The starting design was a nanobody (VHH) of 115 residues, set against a DUF1937 domain-containing protein from Halodesulfovibrio, of which the sequence here may be a single domain. Every structure and outcome that follows was computed, and none was tested at the bench.

Target sequence: MLNIYLTCPYTYSDKSICREQFDVAAQLASQVIASGELIFSPVLLGHPIILQHTSFPTTSYEEWALSAWEKIRHQAESLHSWADALLVVDLEGTSECTQVQLDIALFRKAEKPVRFVKPTHVQNQLVTLLEELKRSKLSRL

Starting nanobody sequence: QVQLQESGGGLVQAGGSLRLSCAASGSTIRDNVVTWYRQAPGKQREWVATMYDEDQINYASSVEGRFTLSRDNAKNTVYLQMNSLKPEDTAVYYCNLIVGYTQYWGQGTQVTVSS

Structure prediction before any mutation:
Amino acid sequence: MLNIYLTCPYTYSDKSICREQFDVAAQLASQVIASGELIFSPVLLGHPIILQHTSFPTTSYEEWALSAWEKIRHQAESLHSWADALLVVDLEGTSECTQVQLDIALFRKAEKPVRFVKPTHVQNQLVTLLEELKRSKLSRL
Amino acid sequence: QVQLQESGGGLVQAGGSLRLSCAASGSTIRDNVVTWYRQAPGKQREWVATMYDEDQINYASSVEGRFTLSRDNAKNTVYLQMNSLKPEDTAVYYCNLIVGYTQYWGQGTQVTVSS
Repeated sequence: MLNIYLTCPYTYSDKSICREQFDVAAQLASQVIASGELIFSPVLLGHPIILQHTSFPTTSYEEWALSAWEKIRHQAESLHSWADALLVVDLEGTSECTQVQLDIALFRKAEKPVRFVKPTHVQNQLVTLLEELKRSKLSRL
Repeated sequence: QVQLQESGGGLVQAGGSLRLSCAASGSTIRDNVVTWYRQAPGKQREWVATMYDEDQINYASSVEGRFTLSRDNAKNTVYLQMNSLKPEDTAVYYCNLIVGYTQYWGQGTQVTVSS
């Protein structure tokens, strides 16, 4: 069983863009779960929490979202050691995304595999990638 | 324990240059991953560049060709040489060191580029 960390760009300042980013992450995470593996993603944890801004009417959305996202990313830091591999959702602008670059750097420093996954991957292609990662985990090389 | 101190920021005219320094204590720069980030007021933090090794350095497209990462292992310090500065480069610059699974951050140094 693999512990998968899924990283994705998340533009909390634009509600329509961040919803789209969340939806892509959720779809890929569902395929990881269906394949029998475990998943964590800061976007999947954070998006529903950030949407609760209406419960805090004296704080601007931008102020709330920034504070919440930073705390969620801080909580996510402990999951890097838990994870066996990093899956990067390959969207336009992903290579320039701060959160993605931080996650890549952490996994490469820990000598853990990093793999890029396009939103249009069919389920069979993701299953093949996960089987490759399982073989790599079982190998000492 | 592990501490990072950035320095070298300041006010400079567009087209000018600055060199930022990140001095580490409690861990070595040579054996670890060093990253520079920047943050302008009211904006999300932006990745600038990562040094995995002396010959494995990645830059954001917005700074490639203008910024150069280097290190001095004897001084345990990383340098960010910033040339052809633009007003859009105005931000607080943060040094980040990754040791194992732990990140360490400096306090930041302000860079202001006037037009």

Residues are numbered sequentially along each chain, not by an antibody scheme. The nanobody lay against a largely helical surface, using its framework as well as its three CDR loops. Framework residues Y37, R45 and W47 gathered around target T98, while Q44 reached target Y12 and the backbone of S61 hydrogen-bonded to target E96. In CDR1, D31, N32 and V33 converged on target K109, and in CDR2, Y52 rested on target A105 and R108. From CDR3, I98 lay against target A105, L106 and K109, Y101 sat beside target H80 and K112, and Q103 bridged target E77, L102 and L106.

Each design was made from, and compared with, the best one so far, called the parent sequence. Mutations always refer to the nanobody.

## Design 1: Y52→D

With Y52→D in CDR2, computed binding went down. The tyrosine ring had rested on target A105 and R108, and the aspartate variant could not be placed on the target with confidence. An acid near an arginine may look attractive, but aspartate is short and costly to strip of water, and it probably could not replace the nonpolar surface of the ring. The parent sequence was kept.

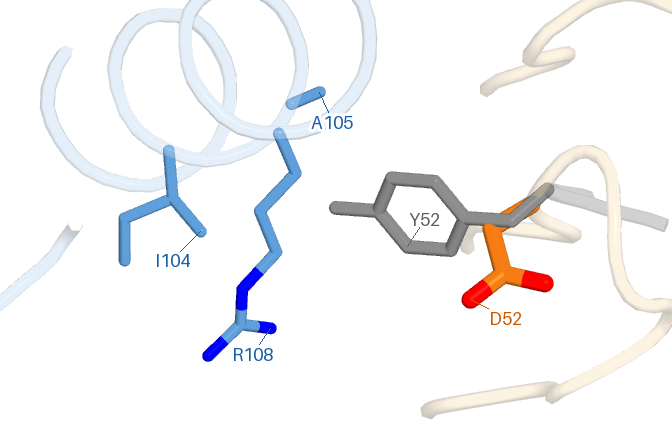
Y52→D beside target I104, A105 and R108, with the old side chain in gray, the new one in orange and target residues in blue. Throughout, dashed lines are the polar contacts of just the one model drawn; the text follows the consensus of the predictions, so the two can differ.

## Design 2: N58→D

The mutation N58→D, also in CDR2, improved predicted binding. Asparagine had only grazed target R108, whereas aspartate, nearly the same shape but negatively charged, formed a salt bridge with it. That pairing was the likely source of the gain, although the whole nanobody also shifted. Its I98 picked up target L102, and Y101 settled against target E77 and hydrogen-bonded to its backbone. In exchange, N32 and R45 gave up their hydrogen bonds to target K109 and T98, and Q44 left target Y12. This design became the parent sequence.

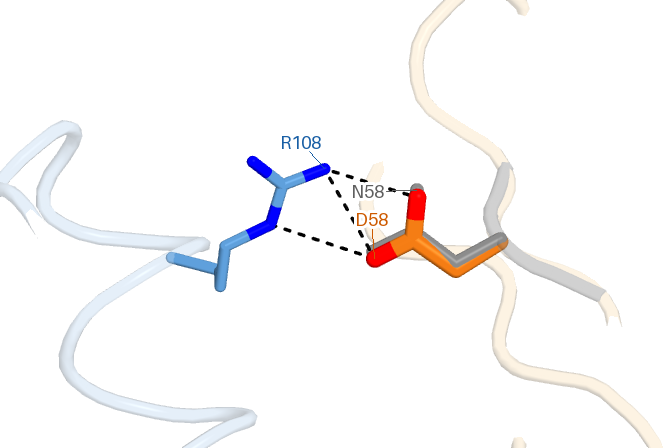
N58→D with target R108, the old binder laid onto the new pose.

## Design 3: D31→K + N32→K + G100→R

Predicted binding was greatly reduced by D31→K + N32→K + G100→R. In the parent, the CDR1 residues D31 and N32 had lightly touched target K109, and G100 in CDR3 had brushed target L106. The variant had no reliable pose. Lysines next to K109 could have been repelled, and arginine could have been too bulky for a glycine's place, but the effects could not be separated. None of the mutations was retained.

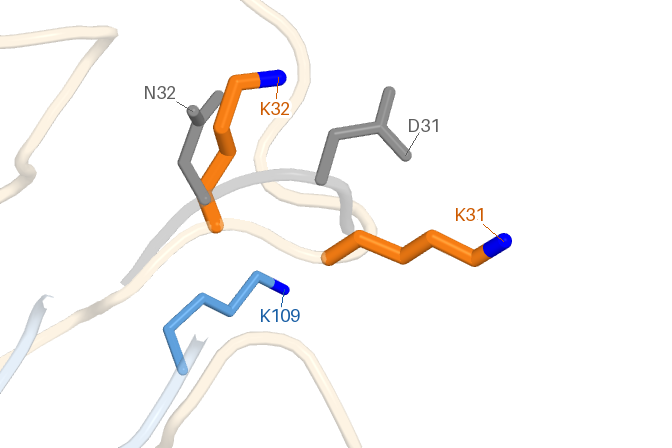
D31→K and N32→K near target K109, the variant laid onto the earlier design's pose.

## Design 4: Y52→S

Computed binding fell steeply with Y52→S. The ring's contacts with target A105 and R108 gave way to an uncertain placement of the whole nanobody. Serine is uncharged, so the earlier loss with aspartate was unlikely to be a matter of charge alone. Both residues are small and polar, which suggested that this CDR2 position needed some hydrophobic bulk. Tyrosine stayed.

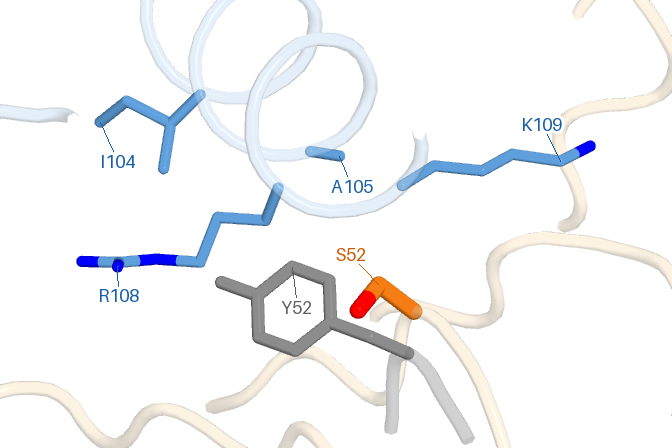
Y52→S with target I104, A105, R108 and K109.

## Design 5: Y101→V

In CDR3, Y101→V sharply reduced predicted binding. The tyrosine had lain against target E77, H80 and L106 while hydrogen-bonding to the backbone of E77. With valine, no dependable complex emerged. Valine is hydrophobic but short, and presumably could not span these residues as a flat ring did. The parent sequence was unchanged.

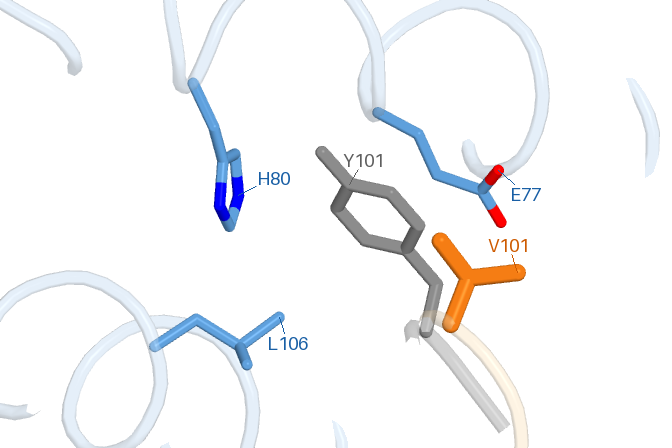
Y101→V near target E77, H80 and L106, the variant laid onto the earlier design's pose.

## Design 6: N32→T + D58→Y + Q103→M

The combination N32→T + D58→Y + Q103→M sent computed binding far down. N32 had been marginal, just touching target K109, but D58 had made the salt bridge to target R108, and Q103 in CDR3 had rested on target L102 while hydrogen-bonding to the backbone of target T98. Tyrosine lacks the charge for the bridge, and methionine lacks the amide for the hydrogen bond. Either loss might explain why the variant found no convincing pose, and it was set aside.

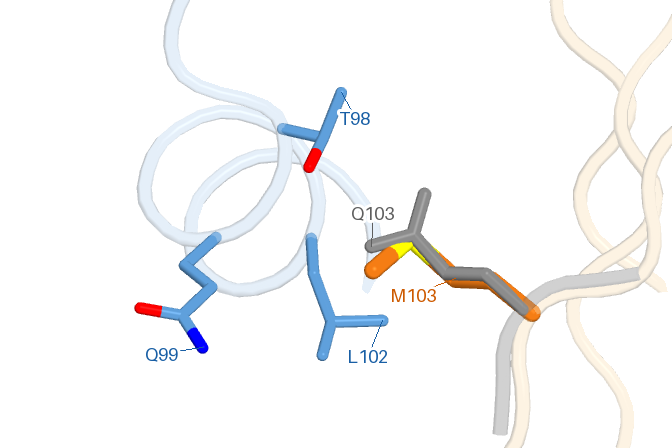
Q103→M near target T98, Q99 and L102, the variant laid onto the earlier design's pose.

## Design 7: Q56→K

Computed binding went up with Q56→K in CDR2. Glutamine had hydrogen-bonded to the backbone of target R108, and lysine did the same, so the contacts alone did not explain the gain. A charged amine may have been a better partner for the backbone carbonyl, or may have been drawn toward the nearby target E111. K56 was carried forward in the new parent sequence.

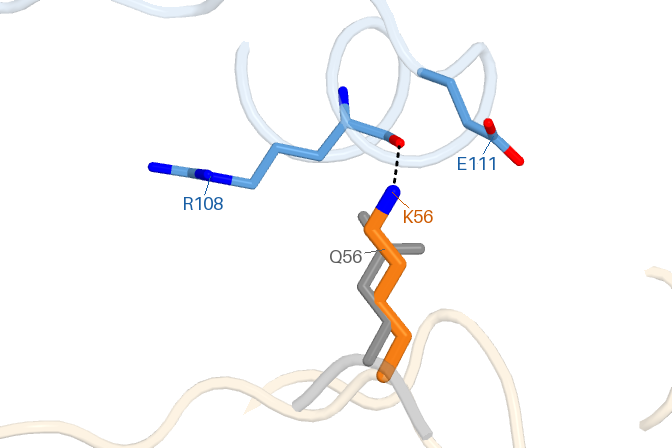
Q56→K with target R108 and E111.

## Design 8: K56→R + D58→N + Y101→R

For K56→R + D58→N + Y101→R, predicted binding was much reduced. The parent had held target R108 through a backbone hydrogen bond from K56 and the salt bridge from D58, and had covered target E77, H80 and L106 with Y101. The variant's position on the target was unresolved. D58→N undid an earlier gain and Y101→R exchanged a ring for a flexible cation, making both plausible causes, while the design said little about arginine at 56. It was discarded.

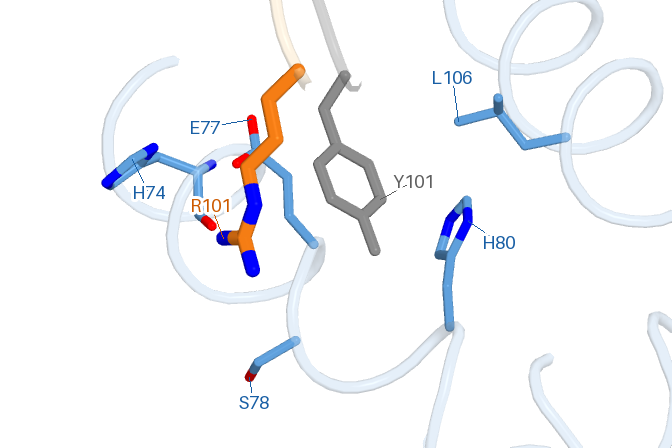
Y101→R near target H74, E77, H80 and L106, the variant laid onto the earlier design's pose.

## Design 9: Y52→R + I98→F + Y101→A

Computed binding dropped heavily after Y52→R + I98→F + Y101→A. All had been packing residues: Y52 against target A105, R108 and K109, I98 against target L102 and L106, and Y101 against target E77, H80 and L106. No trustworthy pose remained. Arginine at 52 would have faced positive charges, phenylalanine might have crowded the leucines, and alanine removed a ring, but no one mutation could be blamed. The parent sequence stood.

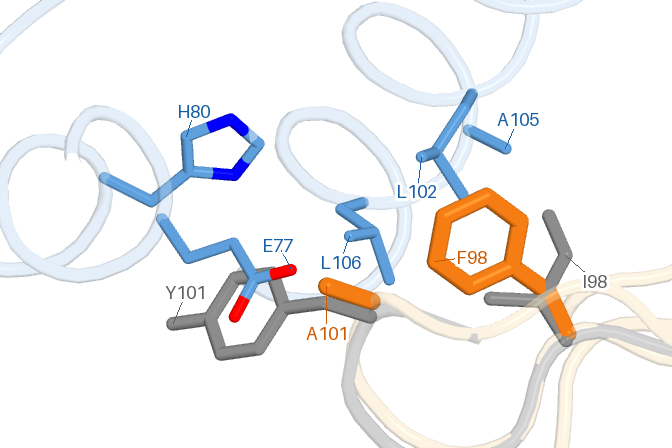
Y101→A and I98→F near target E77, H80, L102, A105 and L106, the variant laid onto the earlier design's pose.

## Design 10: Y52→I

Predicted binding was improved by Y52→I. Isoleucine gave up the tyrosine's contact with target A105 but stayed against R108 and K109, whose long side chains are hydrocarbon below their charged tips. Elsewhere, nanobody W47 came onto target Q101 and K56 formed a salt bridge with target E111, while V33 slipped off target K109. A compact hydrophobe may have supplied the surface that aspartate and serine lacked, while letting its neighbours settle better than the ring had. This design became the parent sequence.

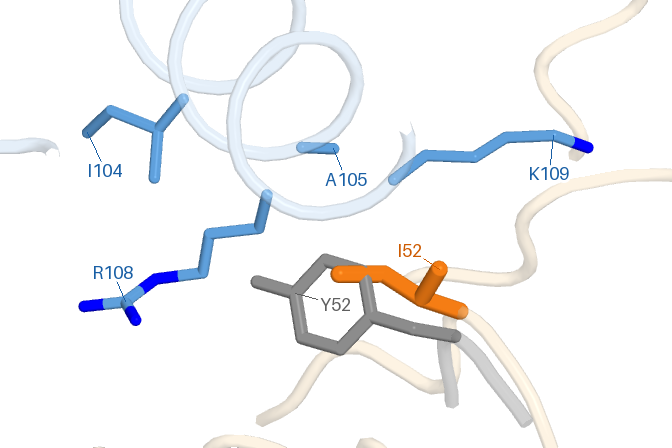
Y52→I with target I104, A105, R108 and K109.

## Design 11: Y101→D

The mutation Y101→D lowered computed binding by a wide margin. Tyrosine's packing against target E77, H80 and L106 and its hydrogen bond to the E77 backbone had no clear counterpart, since the variant could not be docked reliably. Like valine, aspartate probably covered too little of this patch, and it would also have brought a negative charge close to E77. It was not kept.

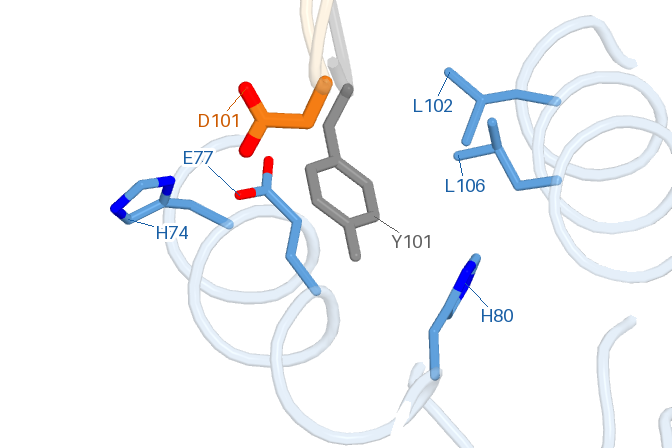
Y101→D near target E77, H80, L102 and L106, the variant laid onto the earlier design's pose.

## Design 12: K56→E

Reversing a charge with K56→E greatly reduced predicted binding. Lysine had donated a hydrogen bond to the backbone of target R108 and paired with target E111. Glutamate cannot ordinarily donate such a bond and would be expected to repel E111, which may be why no well-defined complex was found. Lysine remained in the parent sequence.

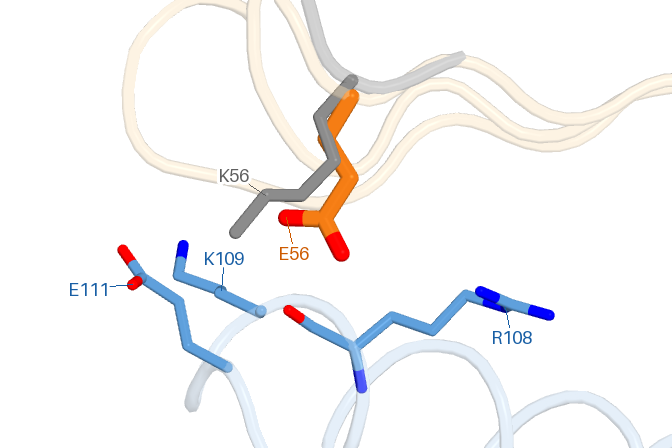
K56→E near target R108, K109 and E111, the variant laid onto the earlier design's pose.

## Design 13: D31→Q + T50→P + I98→D

With D31→Q + T50→P + I98→D, computed binding went down. The nanobody adopted a different pose. The backbone of D31 had hydrogen-bonded to target K109, and T50 in CDR2 had skimmed target A105, but neither replacement kept a steady contact. Position 98 left target L102, and its aspartate lay against target T98 and Q99, hydrogen-bonding to the latter. An acid is a poor partner for leucine, and proline may have disturbed the backbone, though neither was tried alone. The design was not taken further.

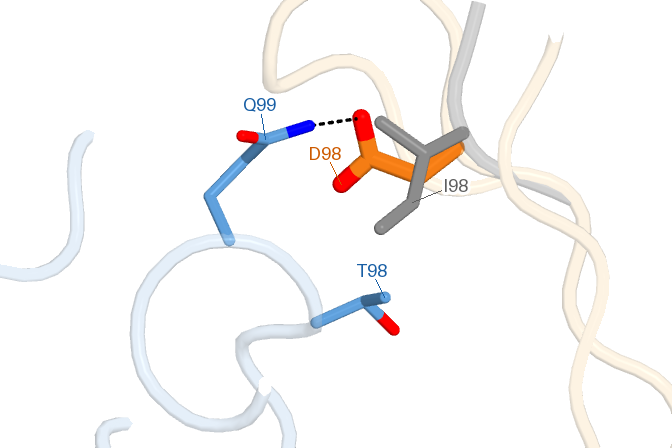
I98→D with target T98 and Q99, the old binder laid onto the new pose.

## Design 14: R30→S + V33→I + Y101→F

The set R30→S + V33→I + Y101→F improved predicted binding. Position 30 in CDR1 made no lasting contact before or after. Nearby, valine had scarcely reached target A105 and K109, whereas the longer isoleucine packed against both. Phenylalanine preserved the ring's contacts with target E77, H80 and L106 without the hydrogen bond to the E77 backbone, and nanobody K56 lost its salt bridge to target E111.

The gain could not be assigned to one mutation. It did suggest that the ring at 101 mattered more than its hydroxyl, and that the E111 bridge was dispensable. All three mutations entered the parent sequence.

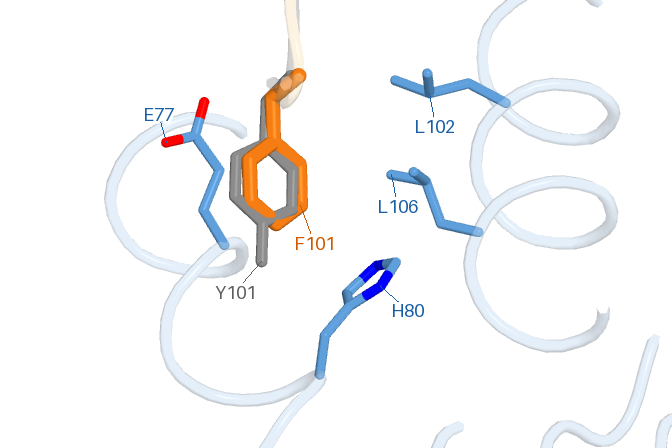
Y101→F with target E77, H80, L102 and L106.

## Design 15: I33→K

Computed binding went down sharply with I33→K. Isoleucine had fitted against target A105 and K109, and with lysine the nanobody had no credible placement. Valine and isoleucine both offered a nonpolar surface here, whereas lysine probably forced a positive charge into a sheltered spot beside K109. Isoleucine was retained.

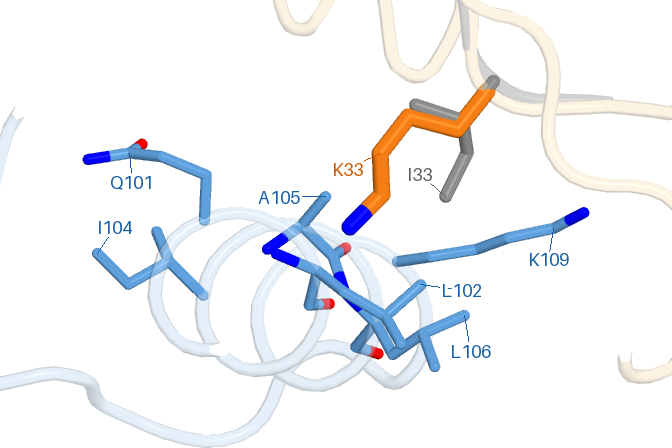
I33→K near target L102, A105, L106 and K109, the variant laid onto the earlier design's pose.

## Design 16: K56→R

Predicted binding was essentially unchanged by K56→R. Lysine had both hydrogen-bonded to the backbone of target R108 and lain against that residue. Arginine kept the bond but not the packing. Either long, positively charged donor therefore seemed adequate, which implied that the other mutations had caused the loss in design 8. With nothing gained, the parent sequence kept its lysine.

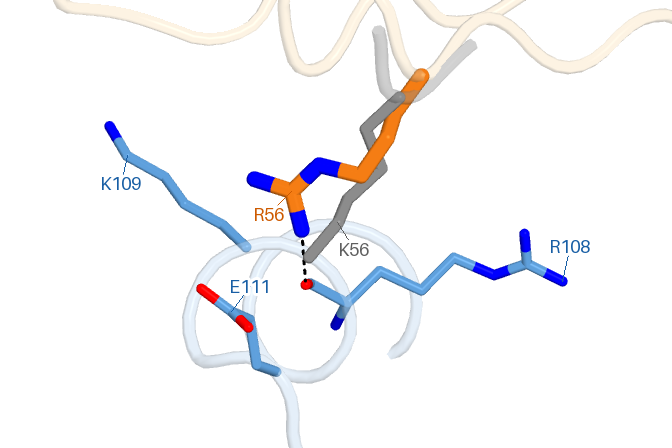
K56→R with target R108, K109 and E111.

## Design 17: K56→S

Shortening the same side chain with K56→S brought a large fall in computed binding. Serine had no steady contact with the target, so both the packing and the backbone hydrogen bond at target R108 disappeared. Across the interface, nanobody Q103 also lost its bond to the backbone of target T98. Serine can donate a hydrogen bond, but apparently lacked the reach of glutamine, lysine and arginine. The mutation was dropped.

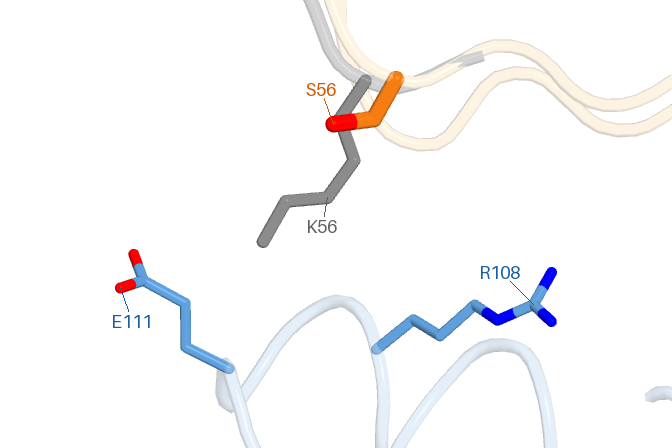
K56→S with target R108 and E111.

## Design 18: I52→F

Predicted binding was strongly reduced by I52→F. Phenylalanine kept isoleucine's contacts with target R108 and K109 and added target A105, yet nanobody Q103 lost its hydrogen bond to the backbone of target T98. The local contacts did not account for so large a loss. Since tyrosine had also fared worse than isoleucine, a ring here may have pushed the rest of the interface slightly out of register. The parent sequence was kept.

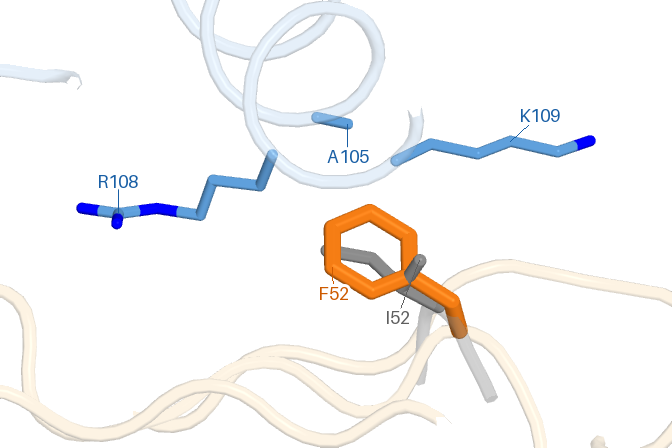
I52→F with target A105, R108 and K109.

## What the predictions favor

The best design overall was design 14, which carried R30→S + V33→I + Y52→I + Q56→K + N58→D + Y101→F. Its predicted binding was far better than that of the start, and its interface was modelled with confidence.

Final nanobody sequence: QVQLQESGGGLVQAGGSLRLSCAASGSTISDNIVTWYRQAPGKQREWVATMIDEDKIDYASSVEGRFTLSRDNAKNTVYLQMNSLKPEDTAVYYCNLIVGFTQYWGQGTQVTVSS

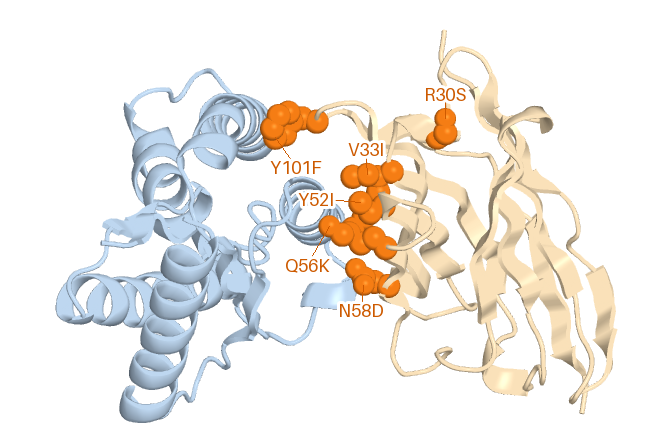
The whole final complex, with the target in pale blue, the binder in pale orange and the side chains that differ from the start as orange spheres.

The predictions favored a binder that gripped the helical face running from target T98 to K109. Around target R108, they called for an aspartate at nanobody position 58 to pair with the side chain, and a long, positive hydrogen-bond donor at 56, lysine or arginine, to reach the backbone. Compact hydrophobes suited the neighbouring surface, with isoleucine at 52 against target R108 and K109 and isoleucine at 33 against target A105 and K109. The patch formed by target E77, H80 and L106 favored an aromatic ring at 101, with no apparent need for a hydroxyl.

The remaining contacts were never varied singly. Nanobody I98 and Q103 covered target L102, Q103 bonded to the backbone of target T98, and the backbone of D31 bonded to target K109. Framework residues Y37, W47 and W105 enclosed target T98 and Q101.

The changes to avoid, by these predictions, were small polar residues or rings at 52, a short or acidic residue at 56, loss of the charge at 58, lysine at 33, and valine or aspartate in place of the ring at 101. Although R108 and K109 made this face positive, an acid helped only where it could meet a charged tip, and the positions lying along those side chains were better served by hydrophobes of the right size.